# Minibinder variants against a Bacteroidota DUF306 domain-containing protein

Target, a DUF306 domain-containing protein from Bacteroidota: MRKHLTLIAAGILLFANSCNTVQNTNNNNNNTSQQNTMPENTVLGKKWKLIELNGKPVADKVNGKEPYLKLLKQDKEYRYEASGGCNGIGGNLKLTGFRVQFAQGMSTMMACEDMSIEQGLSKALIAADNYTVSKEGDVLSINKARMAPLARFRAVAE

Starting minibinder: DEEMRQAMREYLREMAPYLREEIGEFAEEFLRRFRRAARKHRFKDFEAYQRLFIEMFEDFEEELAQ

Modelled complex:
């Protein structure tokens, strides 16, 4: 006496094949539906060159280095890396929707000729609670409540 | 212009899952209020649109906490 167990397995295989094999990145290019992305993905994985701090322009190089911010997802955690043109700074990040929270991080301990951008950037990151982006997605503002942006960045190629 | 309007639509689409996670069933009421307010606004740029969204959401969360 055979049970009806053998009939079910065939249906599952056909469904799985249909779902995975046809979809590739081509739909990405032509559709507005990037609905698989979390809103945080707009800012993750880019190098953000610091262009403005507390409403003032920042030079392209400070102590011979470009100041920058990177927002990273590692497994299920968010982290940041930054430099104000002297020390490297890195730490934990909370990033949910439009909200951002930079935890106090770890830093190298070098002395450089100009420490002001590093100190200002570190202070701005710790104070921030939200972010906004340009419509093109190439300018990032790190903000506190309704105030003018604490820092602004432009996306650059690595 | 049309690029601005598309950016606004994409922002709301991207934020919808976040709203449902944070305020659950109240997400649709918030979106209705925001869309109404946004229709009456003349936005200088896309960042102004985002600032209104953030401000209204924070005010709405405060209402829910009372």
């Amino acid at each position: 006496m055979r049970k009806h167990l053998t009939l079910i397995a065939a249906g599952i295989l056909l469904f799985a094949n249909s779902c995975n094999t046809v979809q590739n990145t081509n739909n990405n290019n032509n559709n507005t539906s990037q609905q698989n992305t979390m809103p945080e993905n707009t800012v993750l994985g880019k190098k953000w060159k610091l262009i403005e701090l507390n409403g003032k322009p920042v030079a392209d190089k400070v102590n011979g280095k470009e100041p920058y911010l990177k927002l990273l997802k590692q497994d299920k955690e968010y982290r940041y890396e930054a430099s104000g043109g002297c020390n490297g700074i890195g730490g934990n990040l909370k990033l949910t929707g439009f909200r951002v929270q930079f935890a106090q991080g770890m830093s190298t301990m070098m002395a450089c000729e100009d420490m002001s951008i590093e100190q200002g950037l570190s202070k701005a990151l710790i104070a921030a609670d939200n972010y906004t982006v340009s419509k093109e997605g190439d300018v990032l503002s790190i903000n506190k409540a309704r105030m003018a942006p604490l820092a602004r960045f432009r996306a650059v190629a690595e | 212009d049309e690029e601005m309007r598309q950016a606004m639509r994409e922002y709301l689409r991207e934020m919808a899952p976040y709203l449902r996670e944070e305020i659950g069933e109240f997400a649709e009421e918030f979106l209705r209020r925001f869309r109404r307010a946004a229709r009456k606004h003349r936005f200088k740029d896309f960042e102004a649109y985002q600032r209104l969204f953030i401000e209204m959401f924070e005010d709405f969360e405060e209402e829910l906490a009372q």

All structures and outcomes here are computational predictions, assessed at the binding interface rather than measured.

## Binder helix 1 and the acidic stretch of helix 3

The first step makes D59Q in the starting design, which serves as the initial reference. Asp59, on binder helix 3, forms a salt bridge with target Arg146. The predicted outcome is essentially no change in affinity, so the reference stays. The binder shifts, and Gln59 has no lasting contact with the target, which suggests that this salt bridge contributes little on its own.

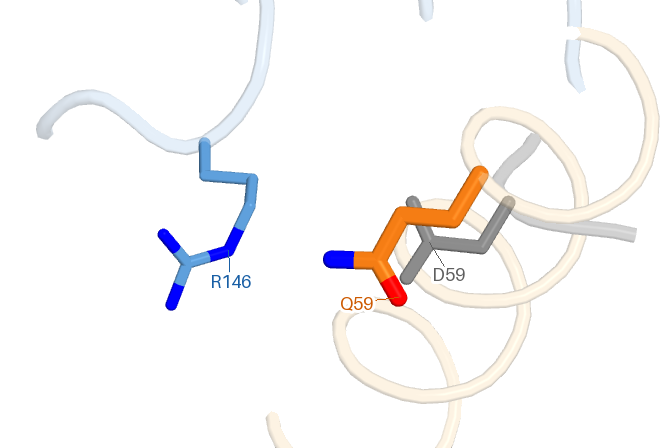
D59Q beside target Arg146, with the old side chain in gray, the new one in orange and the target in blue. Only one of the repeated predictions is pictured each time, with dashes for its possible hydrogen bonds; the text goes by what most predictions agree on, which may be fewer bonds.

E10Q removes the charge from Glu10, a helix 1 residue with no consistent target contact. The takeaway is that predicted binding holds steady, and the substitution is not kept. Gln10 makes no regular contact either. Elsewhere, binder Glu55 loses its salt bridge to target Arg146, hinting that this pairing is also dispensable.

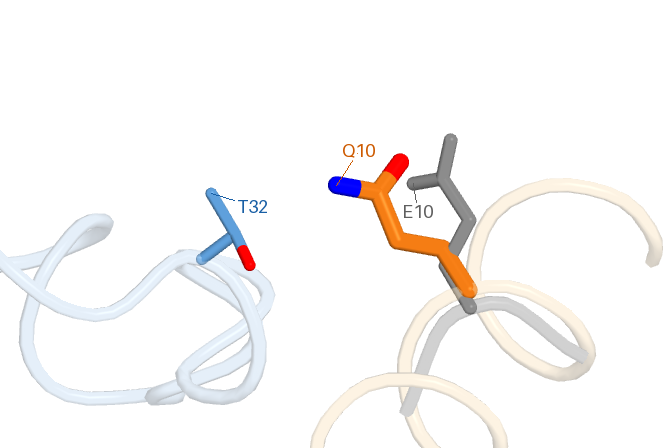
E10Q, shown with target Thr32.

Y18F takes the hydroxyl off Tyr18 in helix 1, which lies against target Thr96, Gly97 and Phe98 and hydrogen-bonds to target Arg99. The substitution is predicted to favor binding, and this variant becomes the reference. Phe18 keeps the packing without the hydrogen bond, while the binder repositions and its Glu58 gains a salt bridge to target Arg99. The ring seems to be the useful part, and it may sit more comfortably without a polar group to accommodate.

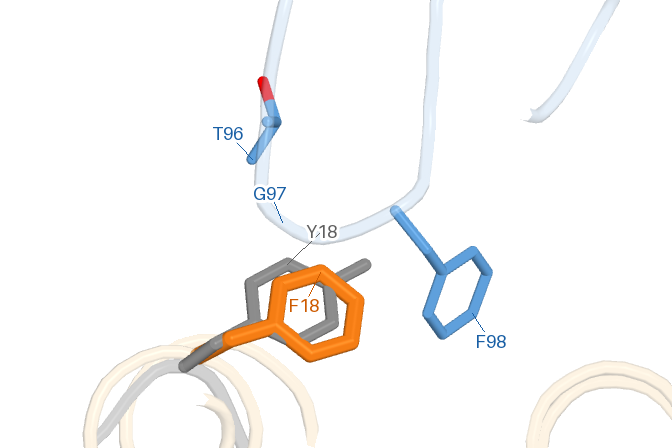
Y18F with target Thr96, Gly97 and Phe98, the old binder overlaid on the new pose.

Next door on helix 1, L19A shortens Leu19, which has no persistent contact with the target. Predicted outcome: a loss of affinity, so leucine stays. Ala19 does not engage the target either, but the pose moves, and binder Glu47 trades its contacts with target Ser134 for a hydrogen bond to target Ser141. Direct contacts do not explain the loss; the leucine may support the binder's own fold.

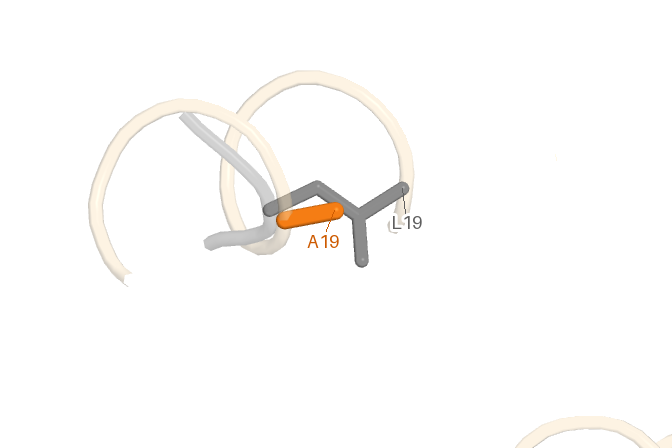
L19A, with no target residue near enough to be drawn.

## The binder's aromatic residues and its contacts with target Arg146

F46T puts a small polar residue in place of Phe46, whose ring reaches from helix 3 to target Val133, Ser134 and Lys135. Here the takeaway is that predicted binding deteriorates sharply, and the reference is unchanged. In a shifted pose, Thr46 touches only target Lys135 and hydrogen-bonds to its backbone. That bond apparently cannot replace the broad surface the ring covers.

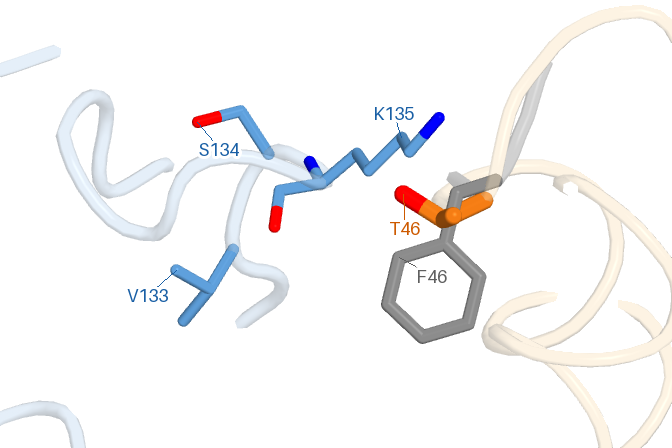
F46T beside target Val133, Ser134 and Lys135.

Y11I replaces Tyr11, a helix 1 residue that only grazes target Phe98. It is predicted to disfavor binding strongly and is dropped. The variant cannot be placed on the target with confidence, so there are no new contacts to interpret. So light a contact hardly accounts for the loss. The tyrosine may instead brace the binder's helices in a way that the smaller, beta-branched isoleucine cannot.

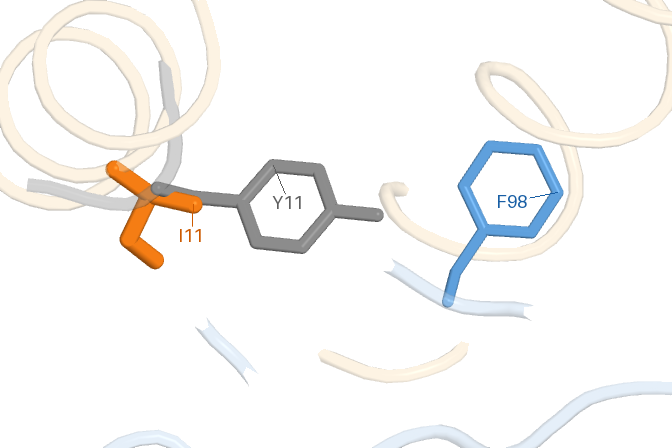
Y11I near target Phe98, the variant overlaid on the reference pose.

D59W returns to helix 3 and swaps the aspartate that pairs with target Arg146 for tryptophan. The predicted outcome is a large loss of affinity, and Asp59 remains. No reliable pose emerges. Since glutamine gives up the same salt bridge at no evident cost, the likelier problem is the bulk or hydrophobicity of the indole ring at this position.

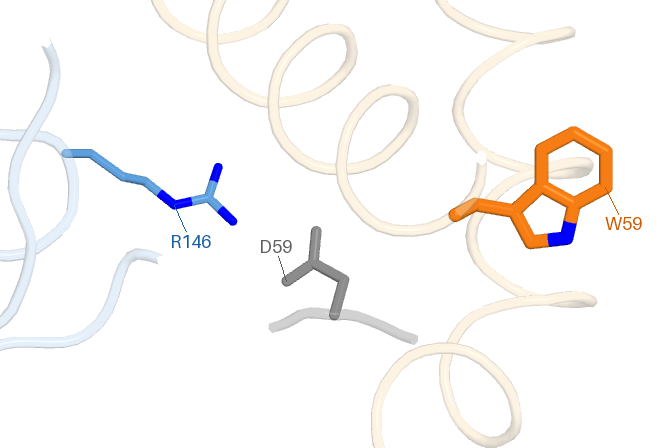
D59W near target Arg146, the variant overlaid on the reference pose.

One helical turn earlier, E55W replaces Glu55, which both rests against target Arg146 and forms a salt bridge with it. The takeaway for E55W is that modelled binding holds steady, leaving the reference as it is. Trp55 still lies against the arginine, as aromatic rings often do. The binder shifts, and its Glu47 leaves target Ser134 for hydrogen bonds to target Thr132 and Ser141 and a salt bridge to target Arg152. Packing may be enough at position 55, or these new contacts may compensate.

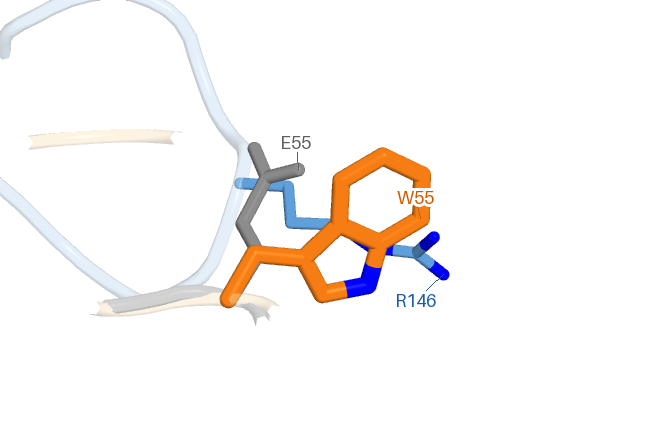
E55W beside target Arg146.

F18Q exchanges the helix 1 ring that covers target Thr96, Gly97 and Phe98 for a flexible amide. In the prediction it strongly disfavors binding, so Phe18 is retained. Gln18 only brushes target Glu40 and Gly97, and in the altered pose binder Phe46 loses contact with target Val133. With phenylalanine ahead of tyrosine and far ahead of glutamine, this site appears to reward a flat, nonpolar surface more than hydrogen-bonding ability.

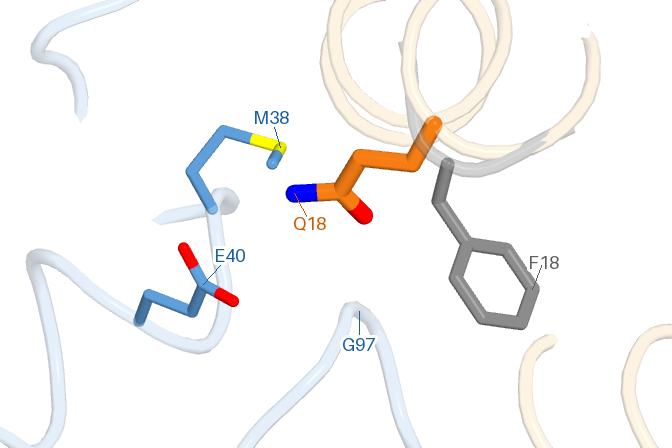
F18Q with target Met38, Glu40 and Gly97.

F46Y adds a hydroxyl to the helix 3 ring that sits on target Val133, Ser134 and Lys135. Predicted outcome: a steep drop in affinity, and Phe46 stays. Tyr46 touches the same residues, so its contacts alone do not explain the result. The binder does move, and its Glu47 exchanges target Ser134 for target Thr132 and Ser141. Taken with F46T, this suggests a site that needs a large nonpolar group and has little room for a polar tip.

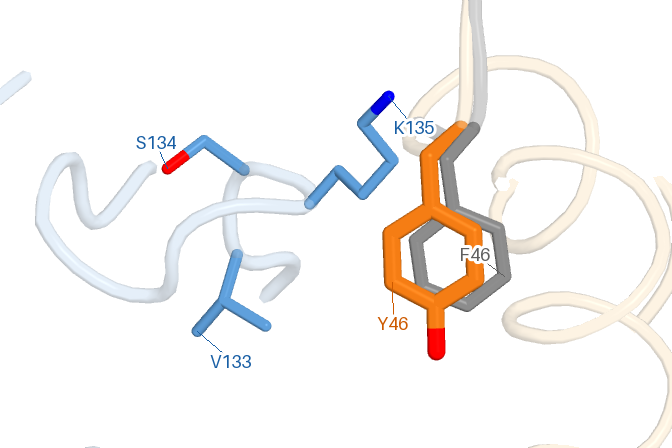
F46Y beside target Val133, Ser134 and Lys135.

## Around target Arg99 and Phe98

E22R reverses the charge of Glu22 on helix 1, a salt-bridge partner of target Arg99. The takeaway is that computed binding deteriorates greatly, and the substitution is set aside. The variant has no dependable pose on the target. A plausible cause is that attraction to the target arginine turns into repulsion.

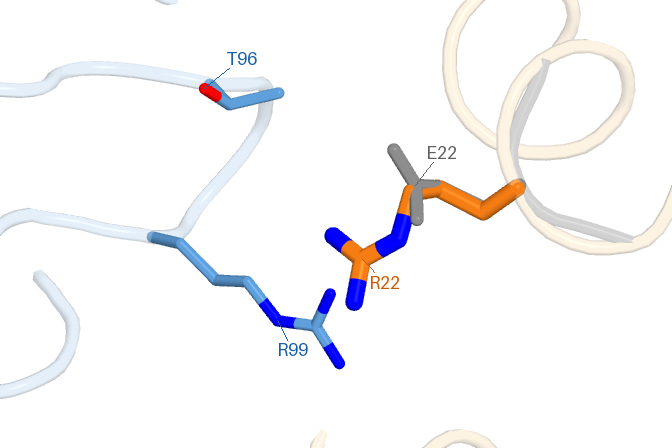
E22R near target Thr96 and Arg99, the variant overlaid on the reference pose.

E61R makes the same reversal on helix 3, where Glu61 also pairs with target Arg99. It is expected to disfavor binding heavily, so the glutamate is kept. Arg61 ends up close to the target arginine, positive against positive, and the displaced binder loses the contacts that its Phe46 and Glu47 make with target Ser134. Together, the two reversals suggest that target Arg99 needs acidic rather than basic neighbors from both helices.

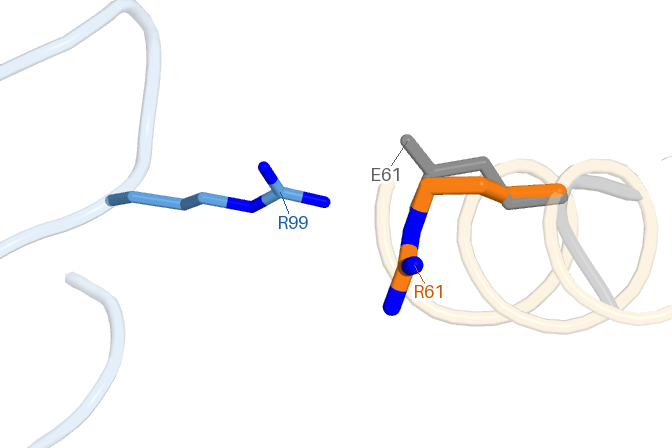
E61R beside target Arg99.

F53V shrinks Phe53, a helix 3 residue in contact with target Phe98. The predicted outcome is a major loss of affinity, and the reference stands. The binder's placement becomes uncertain. Valine is probably too short to fill the space against the target ring, and its branched side chain is also less suited to a helix.

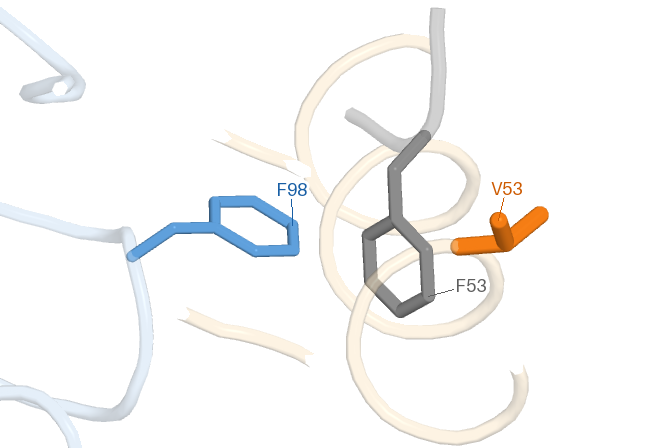
F53V near target Phe98, the variant overlaid on the reference pose.

## Binder helix 1 and the target's N-terminal region

E14L puts a hydrophobic side chain in place of Glu14, which leans on target Thr37 and Pro39. The takeaway here is that predicted binding stays level, so Glu14 remains. In a shifted pose, Leu14 keeps those contacts and adds target Met38. The extra packing brings no clear benefit, perhaps because this part of the target is flexible or exposed to solvent.

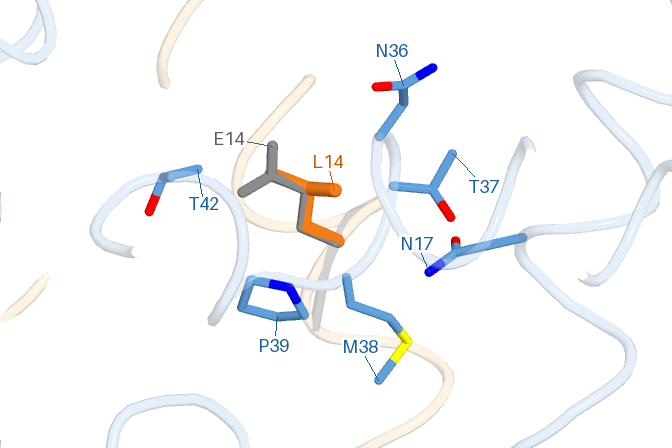
E14L with nearby target residues, including Thr37, Met38 and Pro39.

R13D reverses the charge of the adjacent Arg13, which makes only glancing contact with target Gln34. Its modelled influence on binding is neutral, and it is not carried forward. Asp13 has no stable partner on the target. As the pose adjusts, binder Glu3 gains a salt bridge to target Lys135, and binder Glu47 moves from target Ser134 to target Thr132 and Ser141. The charge at position 13 seems to matter little.

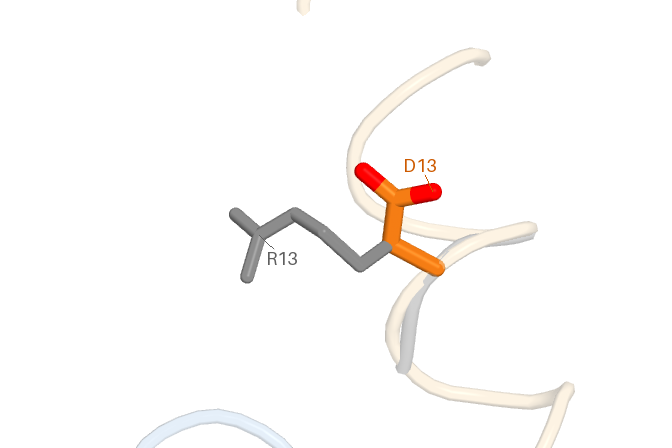
R13D, with no target residue within drawing distance.

R13A cuts the same arginine, with its faint touch on target Gln34, back to a methyl group. Predicted outcome: no appreciable change in affinity, and Arg13 stays. Ala13 makes no sustained target contact, and the binder shifts, losing the contacts of its Phe46 and Glu47 with target Ser134. Since basic, acidic and small residues fare alike, position 13 probably lies outside the working interface.

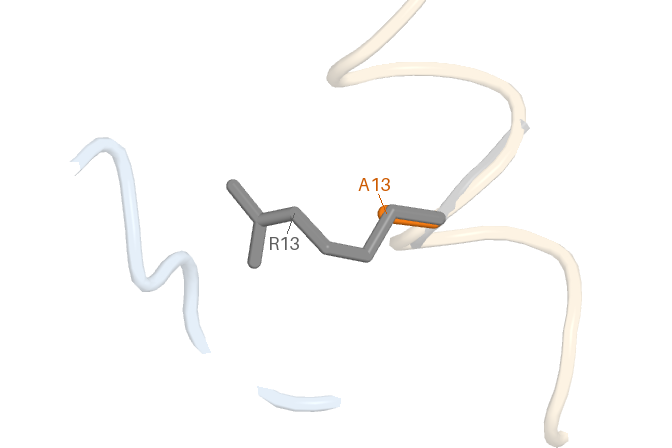
R13A, with no target residue close enough to appear.

## Along binder helix 3

E47Y replaces Glu47, which lies against target Val133 and Ser134 and hydrogen-bonds to the backbone of that serine. The takeaway is that predicted binding deteriorates severely, so the glutamate is retained. Tyr47 contacts target Thr132 and Pro149 instead. Binder Arg51 gains a hydrogen bond to the backbone of target Met147, but binder Glu14, Phe46 and Glu58 lose their respective contacts with target Pro39, Val133 and Arg99. Glutamate changes partners in several neutral steps, so the trouble is more likely a bulky ring unseating the binder than the missing hydrogen bond.

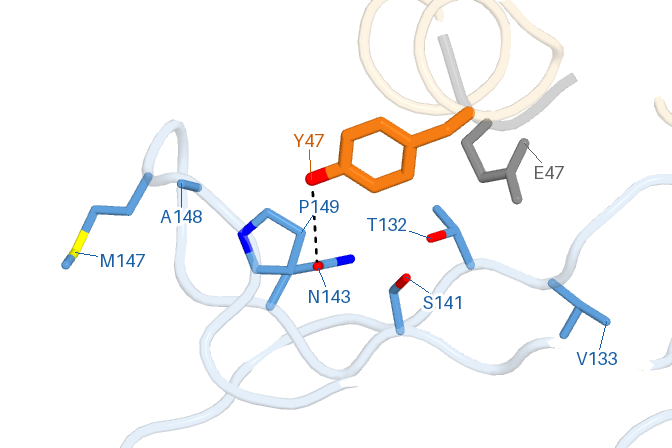
E47Y among target residues including Thr132, Val133, Met147 and Pro149.

I54Y enlarges Ile54, which nestles against target Phe98 and Asn130. The substitution is computed to disfavor binding by a wide margin and is not kept. Tyr54 holds those contacts and also reaches target Ala145, but the binder moves and its Phe46 loses target Ser134. The site probably fits a compact hydrophobic residue, so a longer one can touch more of the target while fitting less well.

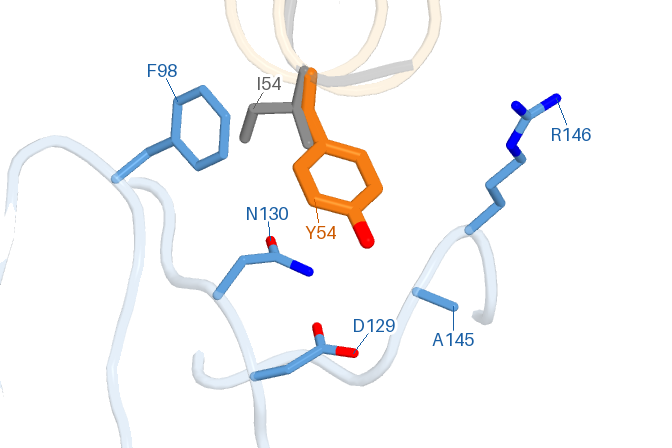
I54Y with target Phe98, Asp129, Asn130, Ala145 and Arg146.

E58L puts leucine in place of Glu58, which forms a salt bridge with target Arg99 in the reference. The predicted outcome is a gain of affinity, and the variant becomes the reference. Leu58 only skims target Arg99, Ala145 and Arg146, while in the adjusted pose binder Glu55 gains a hydrogen bond to the backbone of target Arg146. With binder Glu22 and Glu61 already serving target Arg99, the acid at 58 may be redundant, and leucine may cost less to shield from water.

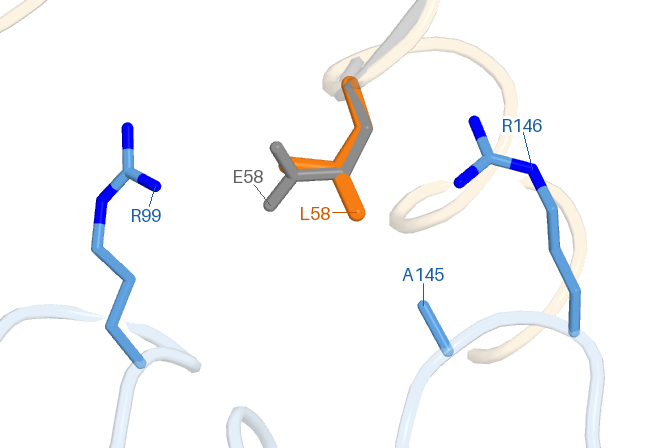
E58L with target Arg99, Ala145 and Arg146.

## The whole interface

The best design of the series carries Y18F and E58L. Its predicted binding is far better than that of the starting design, and its interface is modelled with confidence.

Final sequence: DEEMRQAMREYLREMAPFLREEIGEFAEEFLRRFRRAARKHRFKDFEAYQRLFIEMFLDFEEELAQ

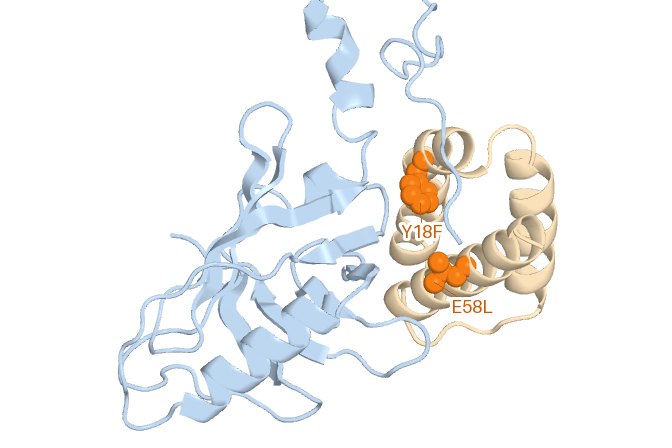
The final complex, with the target in pale blue, the binder in pale orange and the side chains from Y18F and E58L as orange spheres.

## What this target wants from a binder

The predictions favor a hydrophobic cluster around target Phe98, supplied by binder Met15, Phe18, Phe53, Ile54 and Phe57. Among the residues tried, phenylalanine does best at 18 and 53, and compact isoleucine at 54; positions 15 and 57 are untested. A second anchor lies along target Val133 to Lys135. There the models prefer phenylalanine at binder position 46 over threonine or tyrosine, and flexible glutamate at 47 over tyrosine. Binder Gln50, also untested, adds a hydrogen bond to the backbone of target Val133.

Around target Arg99, the predictions favor acids at binder positions 22 and 61, but leucine at 58. Either salt bridge to target Arg146 can be given up singly with little predicted effect, and binder positions 10, 13 and 14 tolerate the substitutions tried.

The models disfavor positive charge next to target Arg99, smaller or more polar replacements for the anchoring rings, and bulky aromatics at binder positions 47, 54 and 59. They also favor keeping binder Tyr11 and Leu19, which have little direct contact with the target but may hold the binding surface in shape.